Fitting a minibinder to a helical face of an ArsR/SmtB regulator

A surface that mixes hydrophobic and polar side chains poses a chemical problem: a binder must displace water from the first kind without leaving the second short of hydrogen bonds. Here that surface belongs to a metalloregulator ArsR/SmtB family transcription factor from Heimdallarchaeum, and its partner is a helical minibinder of 84 residues. All the structures and binding effects that follow are computed, and none is measured.

Target sequence: MKNYNKKTDTELKNKLSELTEIGIIPETEEDRLKKLKELKDMICNFINERSVLEYEKVFKALGSKTRLAILQLIMSGVRCSCEIEFLLELSQSTVSHHLKILSESRIIRLEKSGKWVFAFPVVNQEFSKDLFIELLNIIF

Starting binder sequence: PSIGEKFKQIMLDFLKEDVTDEGLAGLYQLLFFLIPFRDYLVNGEENEESRKKKKEIKKELEKMAKKTKDEPYKEVLNKIIKVL

This is the structural model for those sequences.
Amino acid sequence: MKNYNKKTDTELKNKLSELTEIGIIPETEEDRLKKLKELKDMICNFINERSVLEYEKVFKALGSKTRLAILQLIMSGVRCSCEIEFLLELSQSTVSHHLKILSESRIIRLEKSGKWVFAFPVVNQEFSKDLFIELLNIIF
Amino acid sequence: PSIGEKFKQIMLDFLKEDVTDEGLAGLYQLLFFLIPFRDYLVNGEENEESRKKKKEIKKELEKMAKKTKDEPYKEVLNKIIKVL
């Protein structure tokens, strides 16, 4: 499917030939190039796997001390965005922004009731369990 | 096995049962708390520095165990504290 630019392949082959001559790689430049193309396909598939994309969202959501504090409050029983605004001394728009990011990672869910926004932990247990298992395998 | 591997297994075993939404959210909170200590939990050696780290982790885990109303999650925290 991917069209390889033959000029790009030639440039890479020249570099690989150089590496073979100085003993950095043990195989021929052609064999090495074939191996690299196979690895490129493998890594492209890996990066685009649904689990990796969802894992990225979770780490982005947890990569903020403000969002970590918000999550701690939700785990402690805080539910209303207005309570979060008060406790963290943040504007409504700032809290709304952070809650959206946390919700997109599916660690929390949001419910609107009239003028109020409520945040609850976990939206989908099966998805959340699978994602947690993936995180455990990466961290430990 | 490392302390980290024991923690991992305890949390995996908990997920095999019926967990509440609060319990699952608790597991995320626990994982988040443990991230800064990952290198120690996975690669740490037994020495004066590691004993200090164990005390720090244990103190915070005990606070978390006292705060939660979810008894199954509380048991996870207590099991993890016991491994330390």
């Amino acid at each position: 499917m991917k069209n390889y630019n033959k000029k790009t392949d030639t440039e890479l082959k020249n570099k690989l030939s150089e590496l073979t001559e100085i003993g950095i790689i043990p195989e021929t430049e052609e064999d090495r190039l074939k191996k690299l193309k196979e690895l490129k396909d493998m890594i492209c598939n890996f990066i685009n796997e649904r689990s990796v994309l969802e894992y990225e969202k979770v780490f982005k959501a947890l990569g903020s001390k403000t969002r970590l504090a918000i999550l701690q409050l939700i785990m402690s029983g805080v539910r209303c965005s207005c309570e979060i605004e008060f406790l963290l001394e943040l504007s409504q728009s700032t809290v709304s922004h952070h809650l959206k990011i946390l919700s997109e990672s599916r660690i929390i869910r949001l419910e609107k009731s009239g003028k109020w926004v409520f945040a609850f932990p976990v939206v989908n247990q099966e998805f959340s369990k699978d994602l947690f298992i993936e995180l455990l395998n990466i961290i430990f | 096995p490392s302390i980290g591997e024991k923690f991992k297994q305890i949390m995996l075993d908990f997920l095999k049962e019926d967990v509440t939404d609060e319990g699952l959210a608790g597991l995320y909170q626990l994982l988040f708390f443990l991230i800064p200590f990952r290198d120690y939990l996975v690669n740490g050696e037994e020495n004066e520095e590691s004993r200090k780290k164990k005390k720090e982790i244990k103190k915070e885990l005990e606070k978390m165990a006292k705060k939660t109303k979810d008894e199954p999650y509380k048991e996870v925290l207590n099991k993890i504290i016991k491994v330390l």

Substitutions are always in the binder. Each design is built from the best design so far and compared with it.

What happens when L31K/L34E puts charges in place of two leucines on helix 2? The design ranks lower, and the leucines stay. Neither it nor the starting binder is placed reliably on the target, so contacts cannot explain the difference.

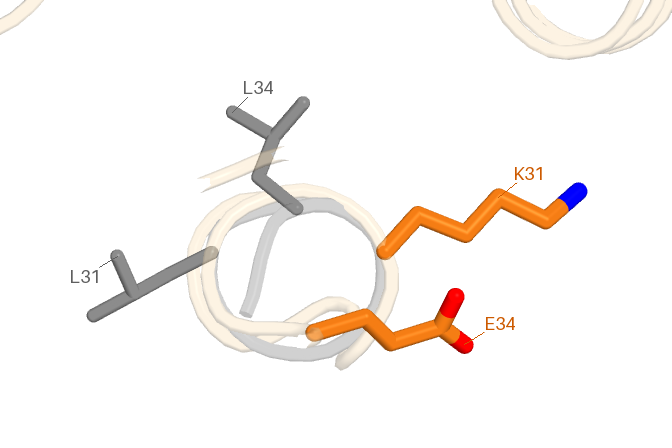
L31K/L34E, with the old binder laid onto the new pose, old side chains gray and new ones orange; target residues, blue in close-ups, are too distant to appear. Here and below, any dashes link polar atoms that lie close in one sampled model; the text counts only contacts that most of the models share.

Does adding a hydroxyl to helix 2 through F33Y matter? Predicted binding is improved, and Tyr33 is carried forward. The binder now has a well-defined placement, yet Tyr33 makes no consistent contact with the target, so its effect may be indirect.

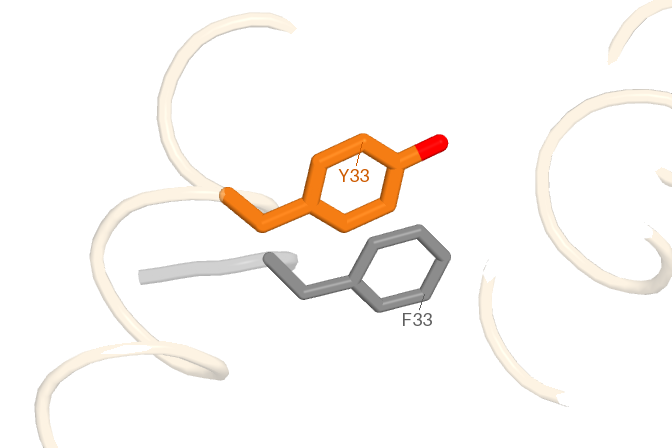
F33Y, with no target residue near enough to draw.

How does L15F/E17M/L24F fare? It ranks far worse and loses that placement. Leu15 had rested against the target's Phe132 and Ile133, and Leu24 against its Val122, Gln125, Ser128 and Lys129, while Glu17 in the binder's loop only grazed Lys129. Aromatic rings may be too bulky for the leucine sites, although no substitution is tested separately.

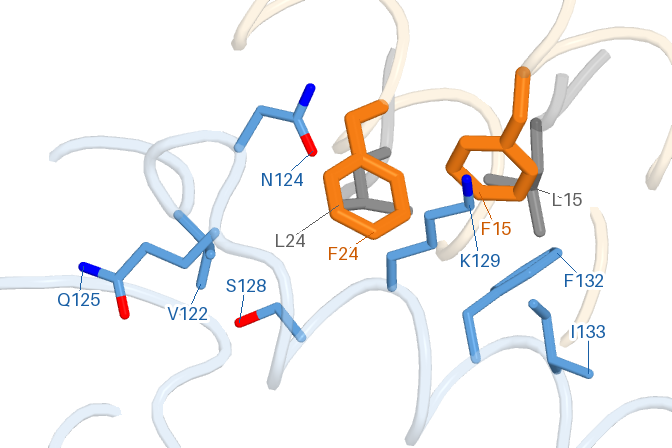
L24F and L15F near target residues including Gln125, Lys129, Phe132 and Ile133.

What comes of Y28F/I80V? The calculation disfavors it and finds no dependable binding geometry. On helix 2, Tyr28 had lain among the target's Val58, Leu62, Ile107 and Leu135 and formed hydrogen bonds to the backbone of its Ser128 and Phe132. Ile80, on helix 4, had no lasting contact. Losing the hydroxyl may matter in this particular arrangement, but the paired change leaves that uncertain.

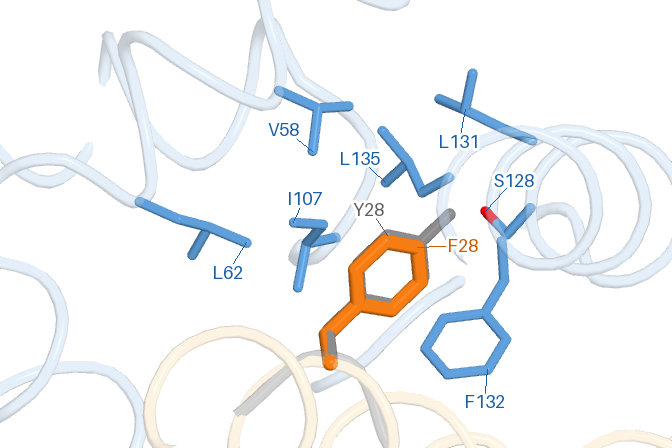
Y28F laid onto the earlier pose, with target residues including Leu62, Ser128 and Phe132.

Can leucine stand in for the ring on helix 2 in F32L? Predicted binding is reduced, and the binder's position becomes uncertain. Phe32 had contacted the target's Val58, Phe59 and Leu62. While position 32 faces this hydrophobic patch, the smaller leucine probably covers it less well.

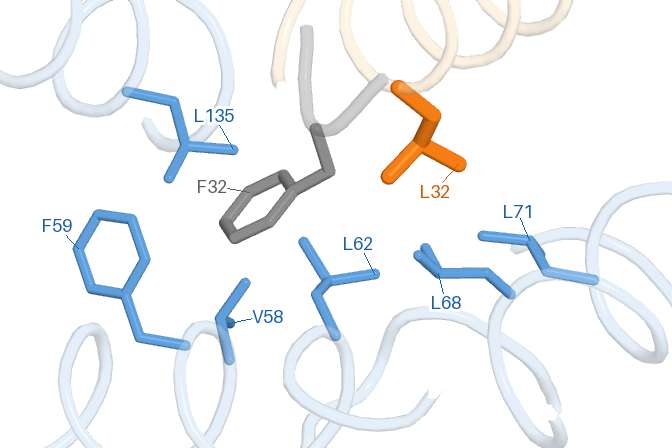
F32L with target residues including Val58, Phe59 and Leu62.

What is the effect of V19I/Q29R? This design ranks worse, with no trustworthy model of the complex. Val19 in the loop had touched the target's Lys129 and made a backbone hydrogen bond to its Gln125. Gln29 on helix 2 had a hydrogen bond to the backbone of target Leu68 and lay against Leu71, Gln72 and Met75. Either larger side chain could disturb that fit.

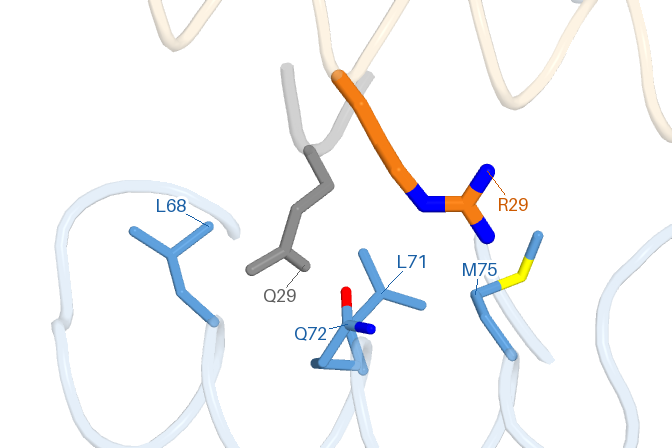
Q29R beside target Leu68, Leu71, Gln72 and Met75.

And if the arginine comes with a different partner, in A25I/Q29R? Predicted binding is essentially unchanged, so the F33Y binder remains the best design so far. Ala25 had touched only the target's Met75, whereas Ile25 also reaches its Pro121 and Val123. Arg29 gives up the glutamine's hydrogen bond and merely brushes target Gln72 and Ser76, and the binder's Thr20 loses its backbone bond to Gln125. New packing and lost polar contacts may roughly cancel.

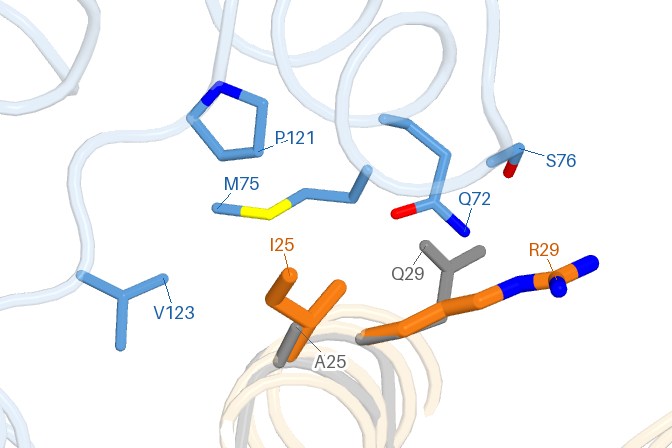
A25I/Q29R, with the old binder laid onto the new pose, near target Gln72, Met75, Ser76, Pro121 and Val123.

Where does G4S/T20S/Y28L rank? It falls far lower and has no clear bound arrangement. Gly4 had only skimmed the target's Phe140, and Thr20 had bonded through its backbone, which serine shares. That makes the loss of the well-surrounded ring at position 28 a plausible cause, though an unproven one.

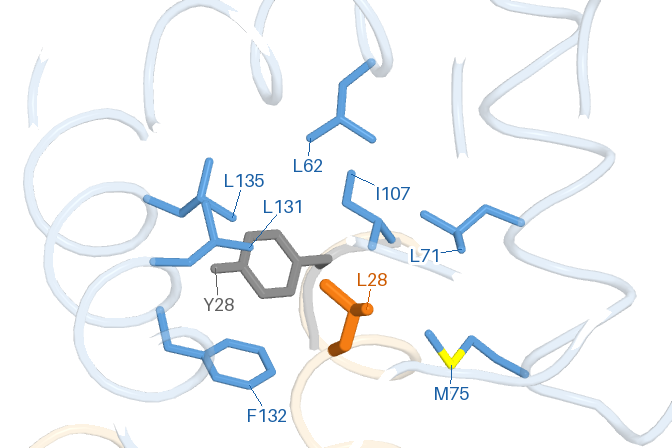
Y28L among target residues including Met75, Leu131, Phe132 and Leu135.

What does V19N/G26D/R38Y do? The result is expected to be a much weaker binder and cannot be placed with confidence. Asparagine replaces the valine that lay against target Lys129, and aspartate brings a charge where Gly26 lightly touched target Met75. Tyrosine replaces Arg38, which had rested on the target's Ile139 and formed a hydrogen bond to its backbone. Any of these could contribute.

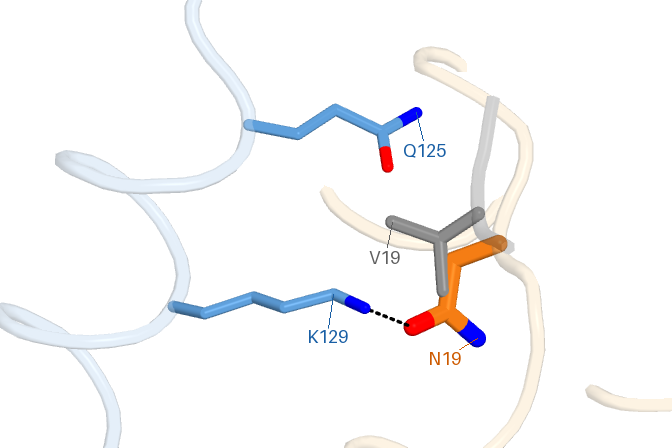
V19N with target Gln125 and Lys129.

How does helix 2 respond to the amide introduced by L27Q? The design is strongly disfavored by the calculation, and its placement becomes unreliable. Leu27 had pressed against the target's Phe132. Since this is the only substitution, it suggests that a nonpolar side chain is needed here, as glutamine would shed water without gaining a good partner in the ring.

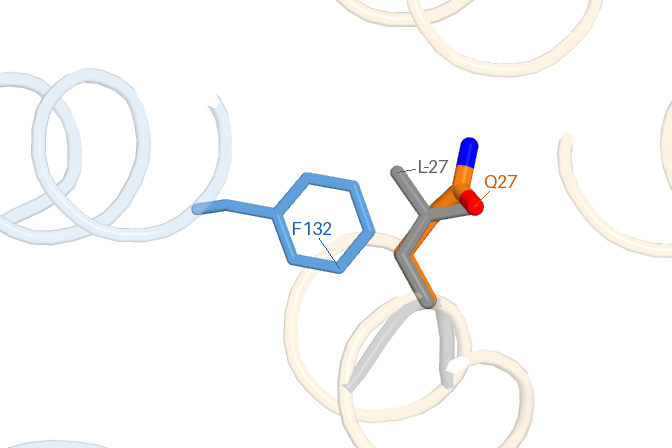
L27Q laid onto the earlier pose beside target Phe132.

What follows from K8F/L31F/I35R? Predicted binding is greatly reduced, and no convincing complex emerges. Lys8 on helix 1 had lain along the target's Leu136 and Phe140 with a hydrogen bond to Asn137, which a phenylalanine side chain cannot make. Leu31 had fitted among target Phe132, Leu135, Ile139 and Phe140, and the binder's Ile35 also covered Ile139. The lost bond, extra bulk and a charge on a hydrophobic patch are all possible causes.

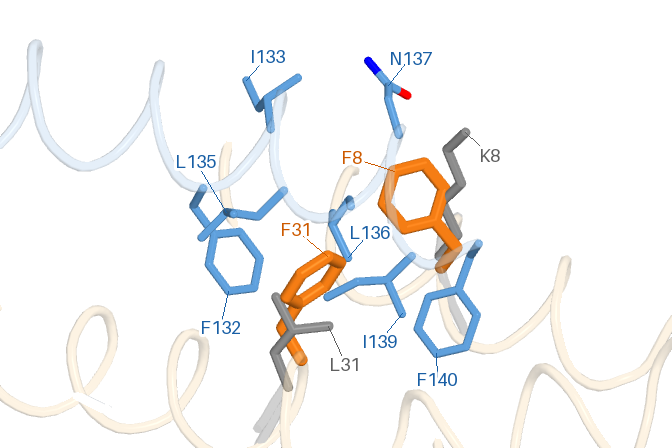
L31F and K8F laid onto the earlier pose, with target residues including Phe132, Asn137 and Phe140.

How does L24T/R38M/K67N compare? It ranks far worse, without a settled position on the target. Threonine probably cannot span Leu24's site between target Val122 and Lys129, and methionine cannot donate arginine's hydrogen bond to target Ile139. Lys67 on helix 3 had scarcely met target Gln72, so it seems a less likely cause.

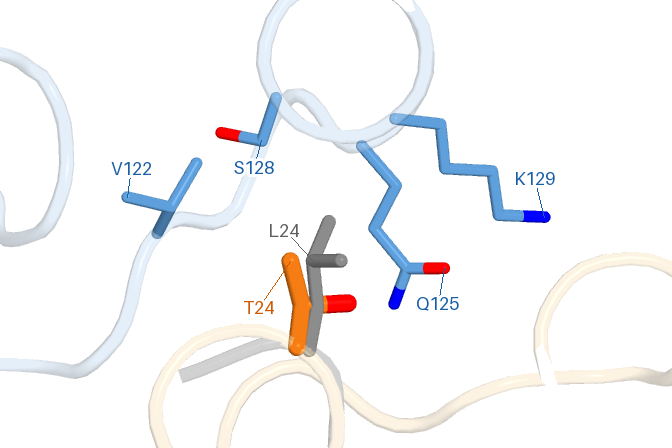
L24T with target Val122, Gln125, Ser128 and Lys129.

What happens when two earlier substitutions join a new one in L15A/A25I/Y28F? The calculation favors the combination, which becomes the best design so far. Ala15 keeps contact with target Phe132 but lets go of Ile133, and Ile25 reaches target Pro121 and Val123. Phe28 lacks the tyrosine's hydrogen bonds and now sits against the target's Met75, Ser128, Leu131 and Phe132.

Nearby, the binder's Glu17 gains a backbone hydrogen bond to target Lys129 as Thr20 loses its own to Gln125. Both A25I and Y28F appeared before without a gain, so the benefit probably lies in the combination, which may let the binder seat differently.

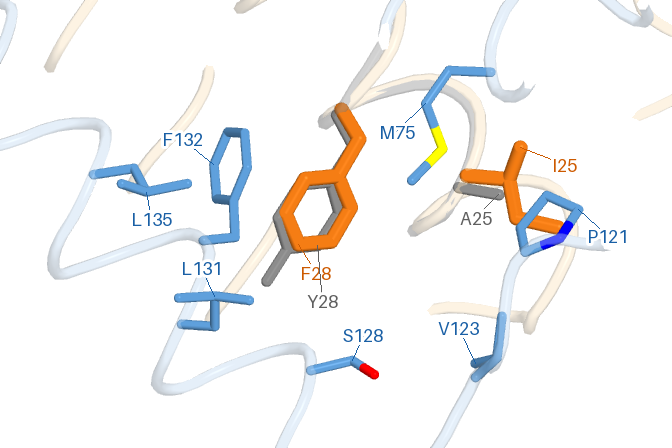
Y28F and A25I, with the old binder laid onto the new pose, near target residues including Met75, Pro121, Val123 and Phe132.

On this background, what does Q29R/F32L/V42M bring? It ranks higher, and all three substitutions are kept. Arg29 lies against the target's Met75 and Ser76, as glutamine did, and adds a hydrogen bond to Ser76. Leu32 retains the ring's contacts with target Leu71 and Gln72 but not Met75, while Met42, like valine, touches target Phe140. Position 32 had already left the patch around target Phe59, which may explain why leucine is now acceptable. No single substitution can take the credit.

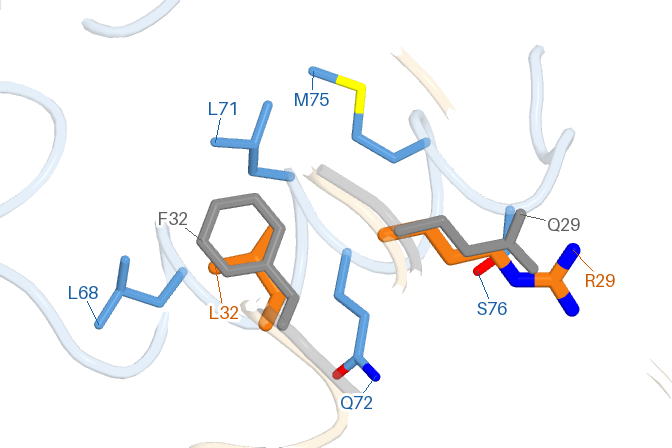
F32L and Q29R with target Leu68, Leu71, Gln72, Met75 and Ser76.

Does K67E/I80V, on helices 3 and 4, make a difference? This design is expected to be a stronger binder, and both substitutions are retained. Neither position has a persistent target contact before or after, so the interface contacts do not explain the gain.

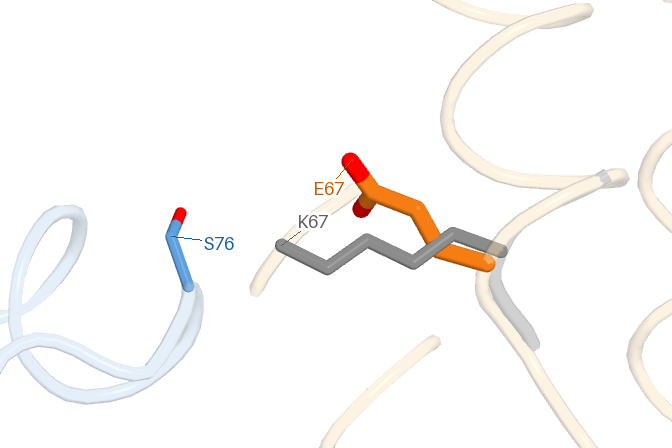
K67E with target Ser76.

What is the result of R29L/L32E? It ranks far lower. Leu29 touches target Leu71, giving up arginine's contact with Met75 and hydrogen bond to Ser76. Glu32 leaves the target's Leu71 and Gln72 for Leu62 and Leu68, probably poor company for a carboxylate. The binder's Ile25 also loses target Val123, and its Phe28 loses Met75, suggesting that the disturbance spreads along helix 2.

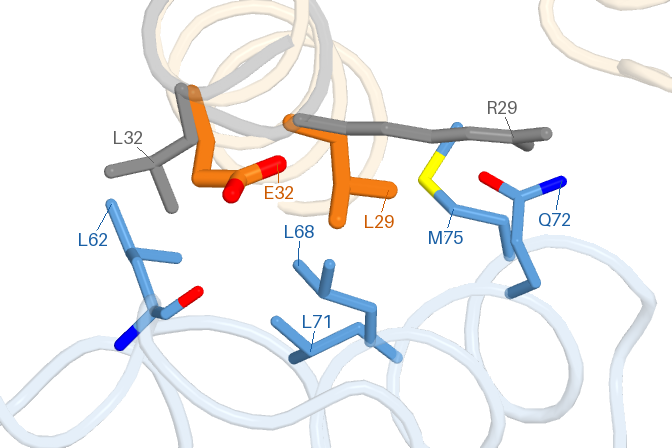
R29L/L32E, with the old binder laid onto the new pose, near target Leu62, Leu68, Leu71, Gln72 and Met75.

What if one leucine grows and its neighbor shrinks, in L31Y/L32A? Predicted binding is sharply reduced, and the complex is no longer well defined. Leu31 had nestled among the target's Phe132, Leu135, Leu136, Ile139 and Phe140, where tyrosine may be too large or too polar. Alanine at 32 is probably too short to reach target Leu71 and Gln72.

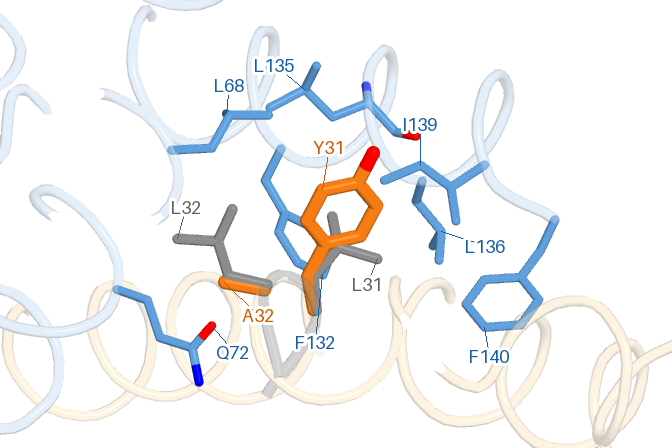
L31Y/L32A laid onto the earlier pose, with target residues including Gln72, Phe132, Leu135 and Phe140.

The best design overall carries L15A/A25I/Y28F/Q29R/F32L/F33Y/V42M/K67E/I80V. It ranks far better than the starting binder, and its interface is predicted with confidence.

Final binder sequence: PSIGEKFKQIMLDFAKEDVTDEGLIGLFRLLLYLIPFRDYLMNGEENEESRKKKKEIKKELEKMAKETKDEPYKEVLNKVIKVL

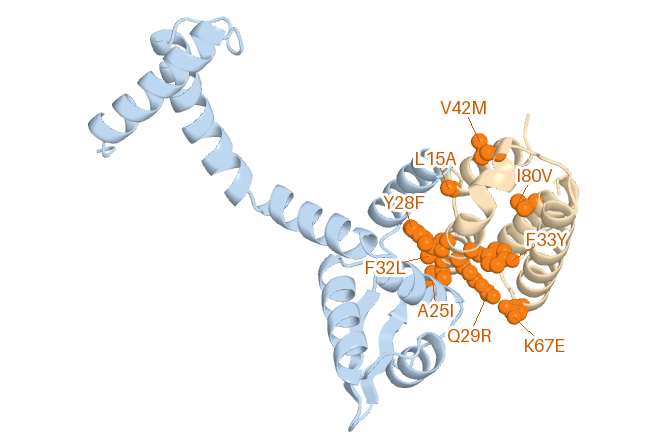
The final complex, with the target pale blue, the binder pale orange and side chains that differ from the start as orange spheres.

The predictions favor a binder that covers the target's hydrophobic surface from Leu131 to Phe140. On helix 2, Leu27, an aromatic ring at 28 and Leu31 gather around target Phe132, supported by Met11, Leu12 and Ala15 on helix 1. The binder's Leu34, Ile35, Leu41 and Met42 extend the cover over target Ile139 and Phe140. Its Leu24, Ile25 and Leu32 supply aliphatic packing near target Lys129, Val123 and Leu71, respectively.

Around this core, the favored design uses long hydrogen-bond donors: Lys8 to target Asn137, Arg29 to target Ser76, and Arg38 to the backbone of target Ile139. The binder's loop backbone at 17 and 19, together with Asp21, engages target Lys129 and Gln125. Tyr33 is favored despite having no steady contact.

The predictions argue most directly against a polar residue such as glutamine at 27. From combined substitutions, they also caution against rings at 15, 24 and 31, charges at 31, 32 and 35, and removing the ring at 28 or the donors at 8 and 38. Choices at 25, 28, 29 and 32 are best judged together, because the same substitution can appear in a lower-ranking design or a higher-ranking one depending on what accompanies it.